# Mutating a minibinder against a Terrabacteria group glycosyl transferase

Target glycosyl transferase: MIFACAGSRPYQFNRLFEELDRLVASGDVGGEVFAQIGASTYEPRSFPFEHFMEPEDFKAAEERADIVISHGASGSIMGALNAGKKVIAVARLARYGEHINDHQVAINETLAREGLVLNVADMADLGPAIRALQSGEVELRAWRNDNPTAIVDAIDEFIQESFHD

Starting minibinder: GMTEAEKREKAEKIVTRGLKELLRKRYLGGGKKRKKLSKKKRERIREVTDDAAQFMMIIASVFTEKELEEILEEFLEDELN

Computed backbone of the complex, before any changes:
């Protein structure tokens, strides 16, 4: 199963969902596809989608997936990696009105250099990237969270001091 | 380059400061009275904190501190909106 997601930003990511819909409709990409399209105005015709999802449902979709397609600089990428999923990262670009800046480009290049994701810059490469992961032609590095939760404890302390139930 | 310890220290500093600032701005509004924060929202904040820390460590050596702060702000807006 492929889970494609746009996140919760108020910016469209039509470019991704238009290409994914074309690939599924033409048969270039096979298998089950589900999408969280966020603020996107293009609504896929070849697979089911929702605009926004509760965090629990989003996490469940990530857990069901074999491949997660996401934008850069997001917790969806980190969630997918922690779940041991294959990740394709597609950077949102300011020139298409997808984001306020182009930070995701360098972020996704860094993640790809670490072997953690496949970075897709040109939508013409999306289909080939999906097929390469489905066939096992490309293997990604397994992600392991070795980070202690000391920061989480510090934030918990701040919340305890600043808020009540 | 940067050692793993240096990446961790830089990431921890940036995430702690950025998340505290966001929580003050969004949920406290500068008031003196402590506000309610639901158990569900606290659990979400814990998850986002860990994800942010991991993410910042991966990119710590690629960006300046100012750039990391901007990237973190965008990350937190996405995940806590």
């Amino acid at each position: 199963m492929i889970f494609a997601c746009a996140g919760s930003r108020p910016y469209q990511f039509n470019r991704l969902f238009e290409e994914l819909d074309r690939l599924v409709a033409s048969g270039d990409v096979g298998g089950e596809v589900f999408a969280q399209i966020g603020a996107s105005t293009y609504e896929p015709r070849s697979f089911p989608f929702e605009h926004f999802m509760e965090p629990e449902d989003f996490k469940a979709a990530e857990e069901r997936a074999d491949i997660v397609i996401s934008h850069g600089a997001s917790g969806s990428i980190m969630g997918a990696l922690n779940a041991g999923k294959k990740v394709i990262a597609v950077a949102r670009l300011a020139r298409y009105g997808e984001h306020i800046n182009d930070h995701q480009v360098a972020i996704n290049e860094t993640l790809a250099r670490e072997g953690l994701v496949l970075n897709v810059a040109d939508m013409a490469d999306l289909g080939p990237a999906i097929r390469a992961l489905q066939s096992g032609e490309v293997e990604l590095r397994a992600w392991r969270n070795d980070n202690p939760t000391a920061i989480v404890d510090a934030i918990d302390e701040f919340i305890q001091e600043s808020f009540h139930d | 380059g940067m050692t793993e310890a240096e990446k961790r220290e830089k990431a921890e500093k940036i995430v702690t400061r950025g998340l505290k600032e966001l929580l003050r701005k969004r949920y406290l509004g500068g008031g003196k009275k402590r506000k309610k924060l639901s158990k569900k929202k606290r659990e979400r904040i814990r998850e986002v904190t860990d994800d942010a820390a991991q993410f910042m460590m991966i990119i710590a050596s690629v960006f300046t501190e100012k750039e990391l702060e901007e990237i973190l702000e965008e990350f937190l807006e996405d995940e806590l909106n």

All structures and binding outcomes here are computational predictions, and none has been measured.

## 1. R24Y + I45V + I58Y

Binder Arg24 touches target Phe158, Ile45 meets target Ile159, and Ile58 sits against target Met78, Leu111 and Trp143. The candidate is predicted to impair binding. Tyr58 hydrogen-bonds to target Arg141 but leaves Met78, and Tyr24 loses its contact. The larger ring at 58 may fit poorly.

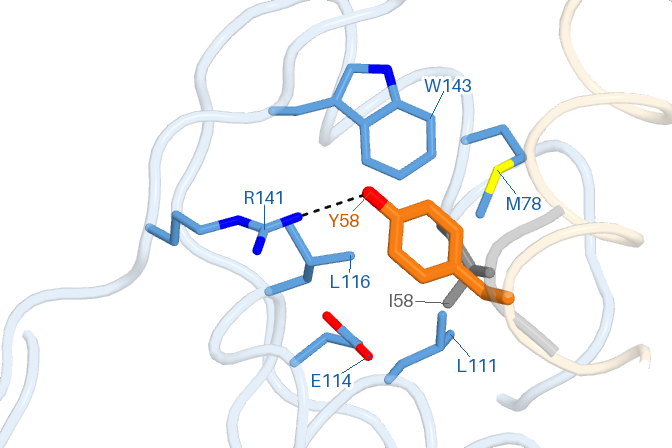
I58Y near target Met78, Leu111, Arg141 and Trp143, with the old side chain gray, the new one orange and target residues blue. Each close-up shows one of several predicted models, with close polar atoms joined by dashes; the text follows the consensus of the predictions, so the two can differ.

## 2. L23A + Q54H + I71A

Binder Leu23 touches target Phe158, Gln54 lies against target Met78 and hydrogen-bonds to Trp143, and Ile71 meets target His103 and Ile107. The result is a large predicted loss. His54 finds other hydrogen bonds but gives up Met78 and the bond to Trp143, while Ala71 only grazes Ile107. Two alanines probably leave gaps.

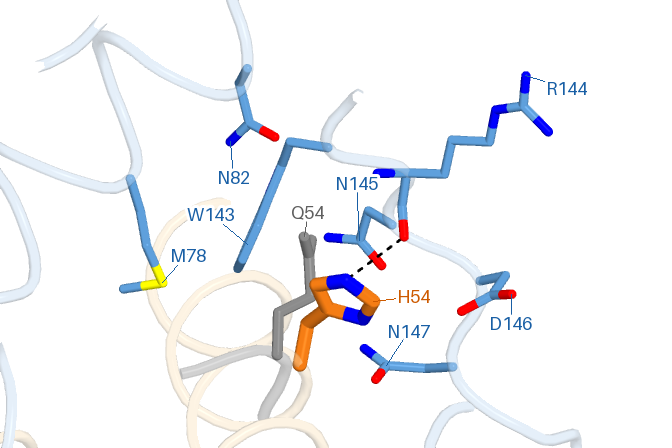
Q54H near target Met78, Trp143, Asn145 and Asn147.

## 3. D51Q + F55L

In helix 2, binder Asp51 touches target Met78 and hydrogen-bonds to Asn82. Binder Phe55 contacts target Ala73, Met78 and Ile107. A predicted gain makes this candidate the reference. Both new residues keep Met78, the Asn82 bond goes, and binder Ile59 now reaches target Ile107 and Thr110. A smaller residue at 55 may let the helix settle, or removing a charge beside Met78 may help.

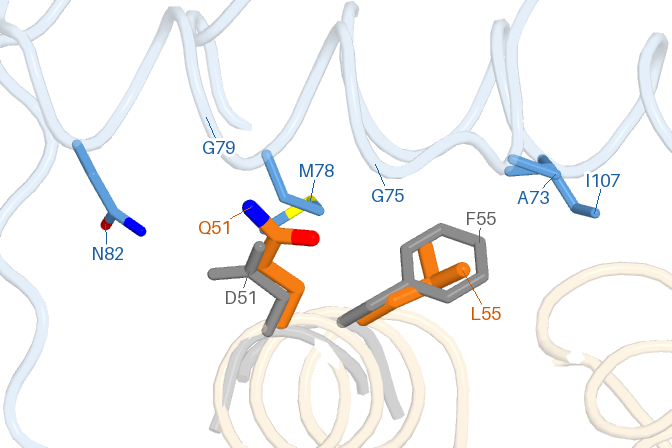
F55L and D51Q near target Ala73, Met78, Asn82 and Ile107.

## 4. A53P + V62L + I71F

Binder Ala53 touches target Ile151, Val62 meets target Thr110, and Ile71 contacts target His103 and Ile107. This candidate is far inferior by the score. Leu62 leaves Thr110, and Phe71 trades His103 for target Ala73. Proline cannot donate a backbone hydrogen bond, so it may also distort helix 2.

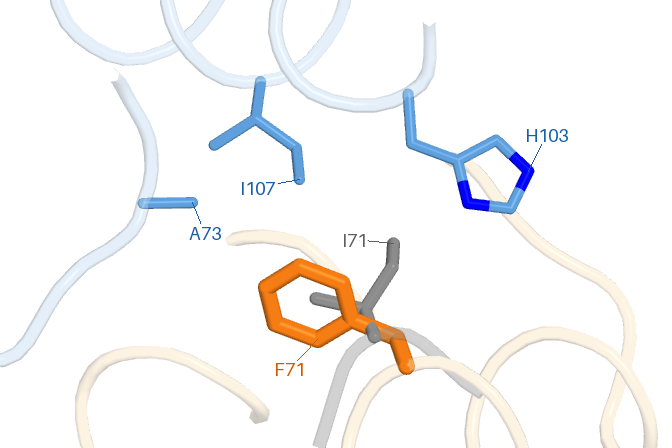
I71F near target Ala73, His103 and Ile107.

## 5. Q54E + I71E

Binder Gln54 contacts target Met78, Trp143 and Asn145, while Ile71 meets target His103 and Ile107. The pair is predicted to be harmless, with no clear gain, so the reference stays. Glu54 keeps Met78 and the Trp143 hydrogen bond, and Glu71 keeps both partners while hydrogen-bonding to His103. Preserving these contacts may matter more than charge.

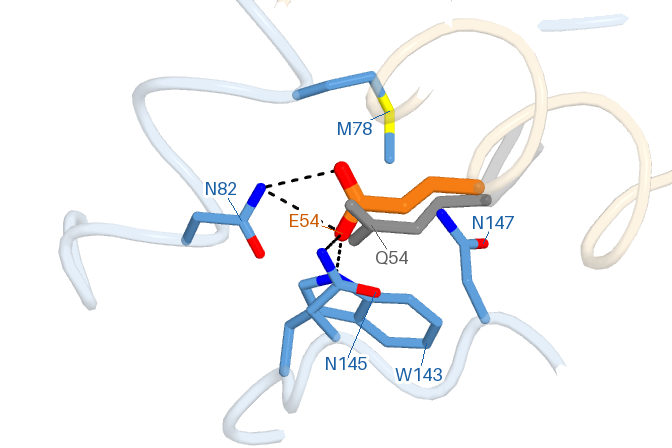
Q54E near target Met78, Asn82, Trp143 and Asn145.

## 6. K35Q + K40Y + I45N

Binder Lys35 brushes target Phe163 and His164, Lys40 grazes target Glu56, and Ile45 rests against target Ile159. The candidate is expected to be a weaker binder. Gln35 and Tyr40 make only faint contacts. Asn45 still meets Ile159, but a polar amide probably suits that hydrocarbon poorly.

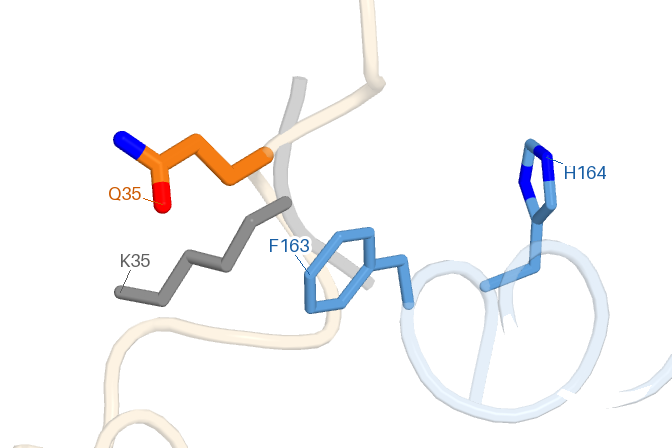
K35Q near target Phe163 and His164.

## 7. L22I + R34K + F75L

Binder Leu22 has no lasting target contact, Arg34 in the loop touches target Ser162 and His164, and Phe75 covers target Ala73, Ser74 and Gly75. The combination is predicted to improve binding and becomes the reference. Lys34 hydrogen-bonds to the backbone of target Gln160, Leu75 keeps only Ser74, and Ile22 stays off the interface. The new bond may secure the loop, though no mutation is isolated.

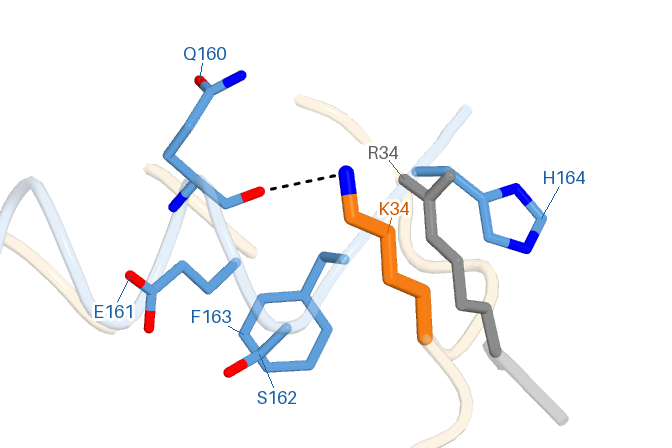
R34K near target Gln160, Glu161, Ser162 and His164.

## 8. E12T + K35V + L37A

Binder Glu12 touches target Pro148 and Ala150. Binder Lys35 and Leu37 contact target Phe163 and form backbone hydrogen bonds, both with His164 and Lys35 also with Ser162. Superior by the score, this candidate becomes the reference. Thr12 meets target Pro148 and Ile151, a nonpolar patch that may prefer it to a charge. Val35 and Ala37 keep the backbone bonds, suggesting long side chains are unnecessary there.

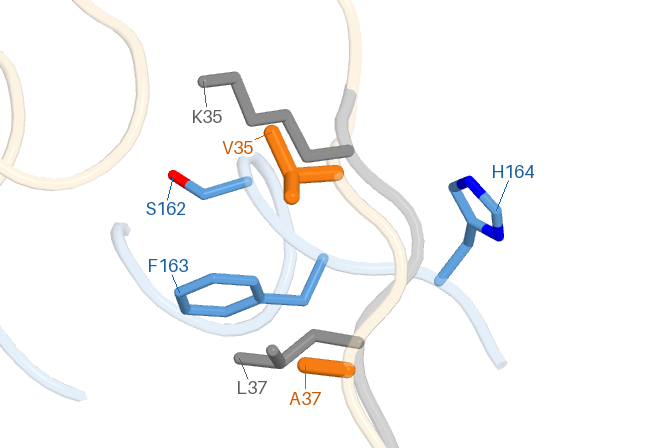
K35V and L37A near target Ser162, Phe163 and His164.

## 9. L23F + L28Q + A53M

Binder Leu23 touches target Phe158, Leu28 meets target Ser162, and Ala53 brushes target Asn147 and Ile151. Binding is predicted to be greatly impaired. Phe23 and Met53 gain contact and Gln28 loses some, while binder Arg8, Thr12 and Val15 all lose target contacts. The extra bulk may lever the start of helix 1 away.

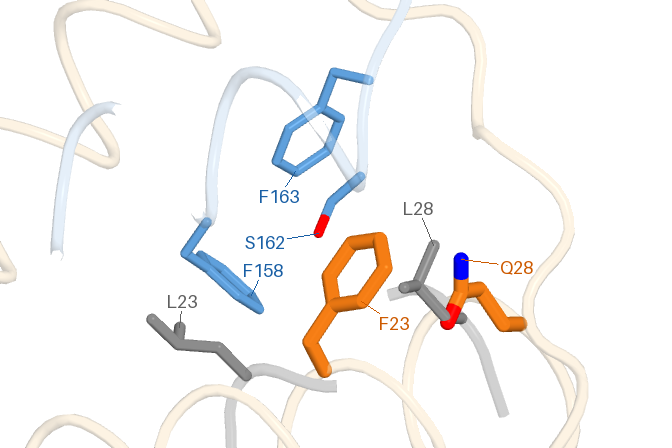
L23F and L28Q near target Phe158, Ser162 and Phe163.

## 10. K20M + K34H + A37S

Binder Lys20 grazes target Ala154, Lys34 hydrogen-bonds to target Gln160, and Ala37 pairs its backbone with target His164. Predicted binding is about unchanged, and the reference stays. Met20 contacts target Ala154, Ile155 and Phe158, His34 retains only His164, and Ser37 keeps the backbone pairing. Gains and losses may cancel.

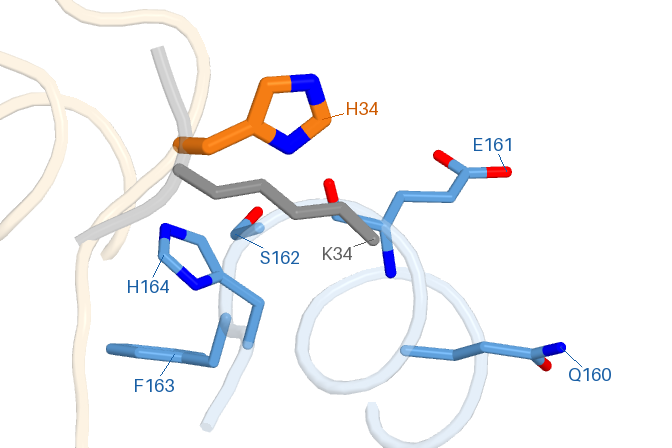
K34H near target Gln160, Ser162 and His164.

## 11. L19A + L55I

Binder Leu19 touches target Ile155, and Leu55 nestles among target Ser74, Met78, Ile107 and Leu111. The pair is predicted to be harmful. Ala19 loses its contact, and Ile55 reaches only target Ala73 and Met78. Both probably weaken hydrophobic packing, alanine through size and isoleucine through its different branching.

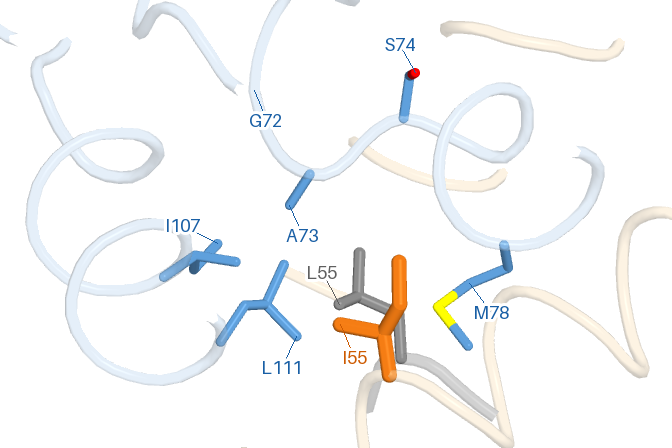
L55I near target Ala73, Met78, Ile107 and Leu111.

## 12. R24L + E77Y

Binder Arg24 lies against target Phe158, while Glu77 has no regular target partner. The candidate is inferior by the score. Neither new residue holds a contact. Losing Phe158 may contribute, as in candidate 1, but the contacts say nothing about Tyr77.

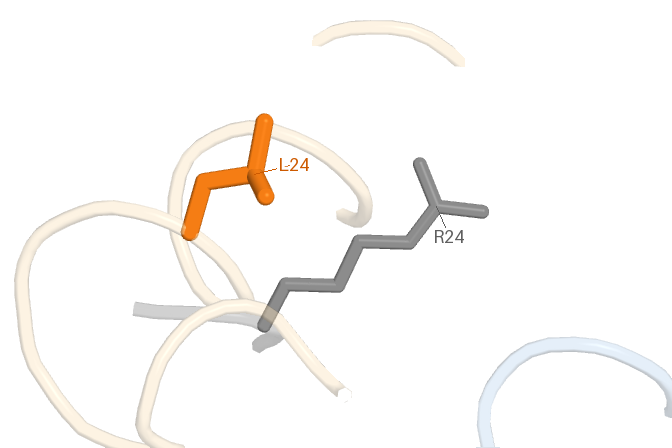
R24L, with the old binder overlaid on the new pose and no target residue close enough to draw.

## 13. R42E + E74V

Binder Arg42 touches target Ile159 and Phe163 and forms a salt bridge with Asp165. Binder Glu74 hydrogen-bonds to target Asn101 and His103. The predicted loss is large. No reliable binding pose emerges, so new contacts are unknown. Glu42 would probably repel Asp165, and valine's side chain cannot hydrogen-bond.

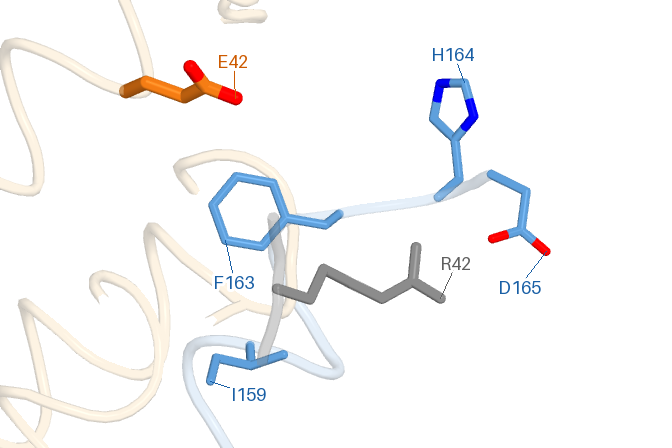
R42E overlaid on the earlier design's pose, near target Ile159, Phe163 and Asp165.

## 14. L19F + R24W + R46T

Binder Leu19 touches target Ile155, and Arg24 meets target Phe158. Binder Arg46 crosses target Ile155 and Ile159 and forms a salt bridge with Asp156. The candidate is expected to be a much weaker binder. Both aromatics add contacts, but Thr46 scarcely reaches the target. The lost bridge, crowding along helix 1, or both could be responsible.

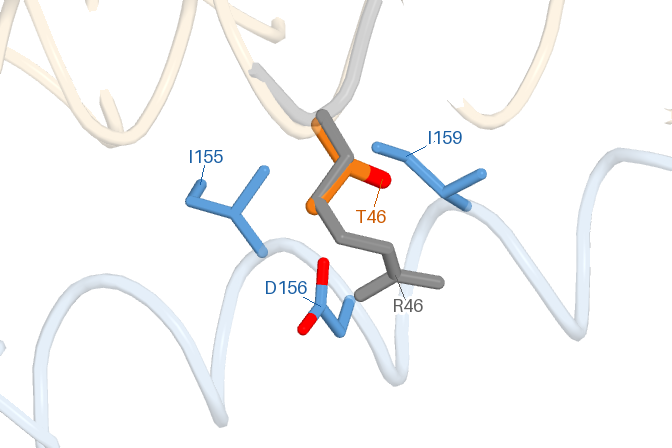
R46T near target Ile155, Asp156 and Ile159.

## 15. L23F + R44T + L55R

Binder Leu23 touches target Phe158, Arg44 meets target Pro55, and Leu55 contacts target Ser74, Met78, Ile107 and Leu111. These mutations are predicted to be very harmful together. Phe23 spreads onto target Ile159 and Phe163, Thr44 loses contact, and Arg55 meets only target Met78 and Gly79. Binder Lys40 and Glu47 also lose their salt bridges. The hydrophobic pocket probably cannot accommodate arginine's charge.

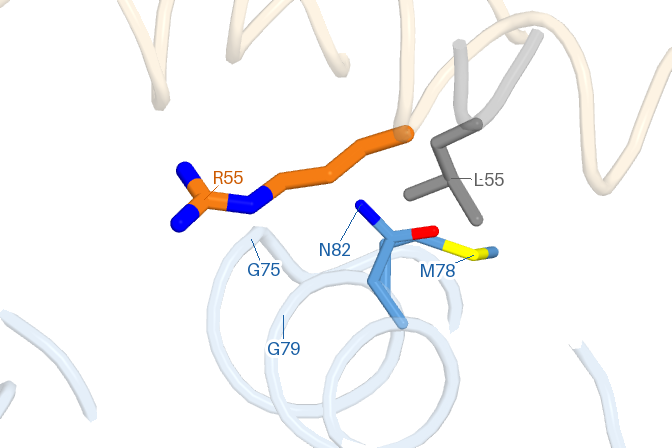
L55R near target Met78, Gly79 and Asn82, with the old binder overlaid on the new pose.

## 16. R44V + Q54S + I71N

Binder Arg44 touches target Pro55, Gln54 hydrogen-bonds to target Asn82 and Trp143, and Ile71 meets target His103 and Ile107. Another large predicted loss follows. The binder shifts, Val44 loses contact, Ser54 keeps only Asn82, and Asn71 only Ile107. Serine and asparagine probably lack the reach glutamate has in candidate 5.

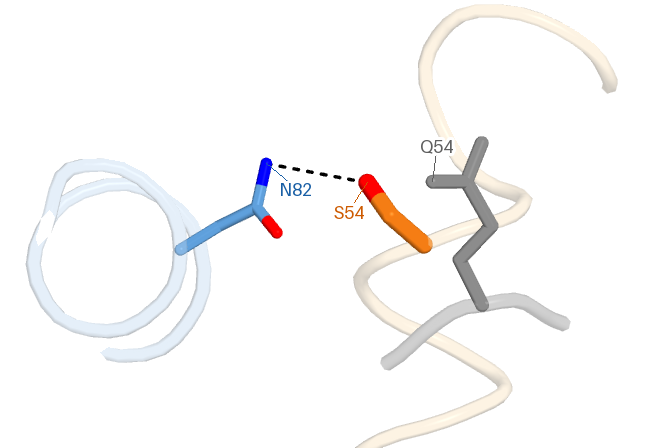
Q54S near target Asn82, with the old binder overlaid on the new pose.

## 17. K34S + R46L + I58L

Binder Lys34 contacts target Gln160 through His164, Arg46 forms a salt bridge with target Asp156, and Ile58 touches target Met78, Leu111 and Trp143. The candidate is far inferior by the score. Leu58 keeps its partners and adds target Leu116, but Ser34 loses contact and Leu46 cannot form the bridge. Those losses are the likelier cause.

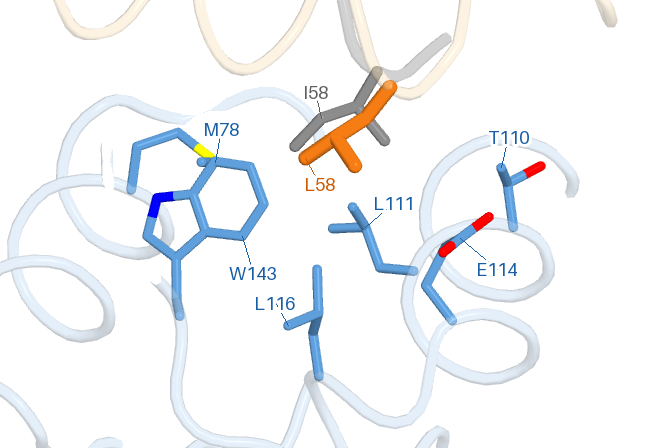
I58L near target Met78, Leu111, Leu116 and Trp143.

## What the predictions favor

The best design is candidate 8, carrying E12T + L22I + R34K + K35V + L37A + D51Q + F55L + F75L. It is far superior to the start by the score, with a confidently predicted interface.

Final minibinder: GMTEAEKREKATKIVTRGLKEILRKRYLGGGKKKVKASKKKRERIREVTDQAAQLMMIIASVFTEKELEEILEELLEDELN

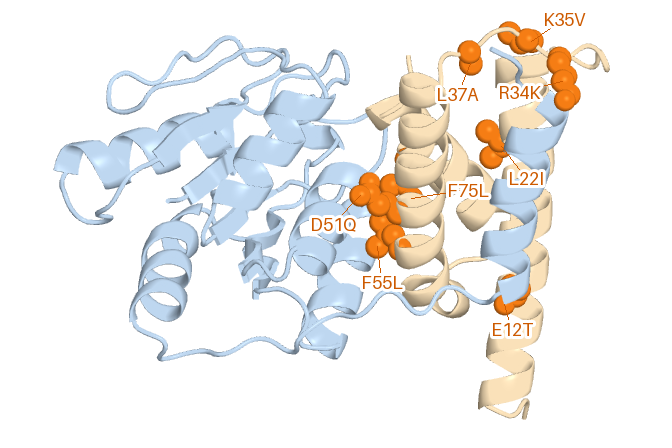
The final complex, with the target pale blue, the binder pale orange and side chains that differ from the start as orange spheres.

Every candidate combines mutations, so preferences at single positions are inferences. Around target Met78, Ile107, Leu111 and Trp143, the predictions favor medium-sized aliphatic side chains, namely binder Leu55 and Ile58. Beside them, glutamine or glutamate at binder position 54 can hydrogen-bond to target Trp143, and isoleucine or glutamate at 71 spans target His103 and Ile107.

Along the target's terminal helix, they favor binder Thr12, Leu19 and Leu23 against target Ile151, Ile155 and Phe158, respectively, with binder Arg46 and Arg42 pairing with target Asp156 and Asp165. The binder loop holds the target's tail largely through backbone bonds, so valine at 35 and alanine or serine at 37 suffice, while position 34 seems to need enough length to reach it.

The predictions argue against replacing those two arginines, putting a charge at binder position 55, shortening 54 or 71, placing proline within helix 2, or adding aromatic bulk at 19, 23 and 24, even when that bulk makes more contacts.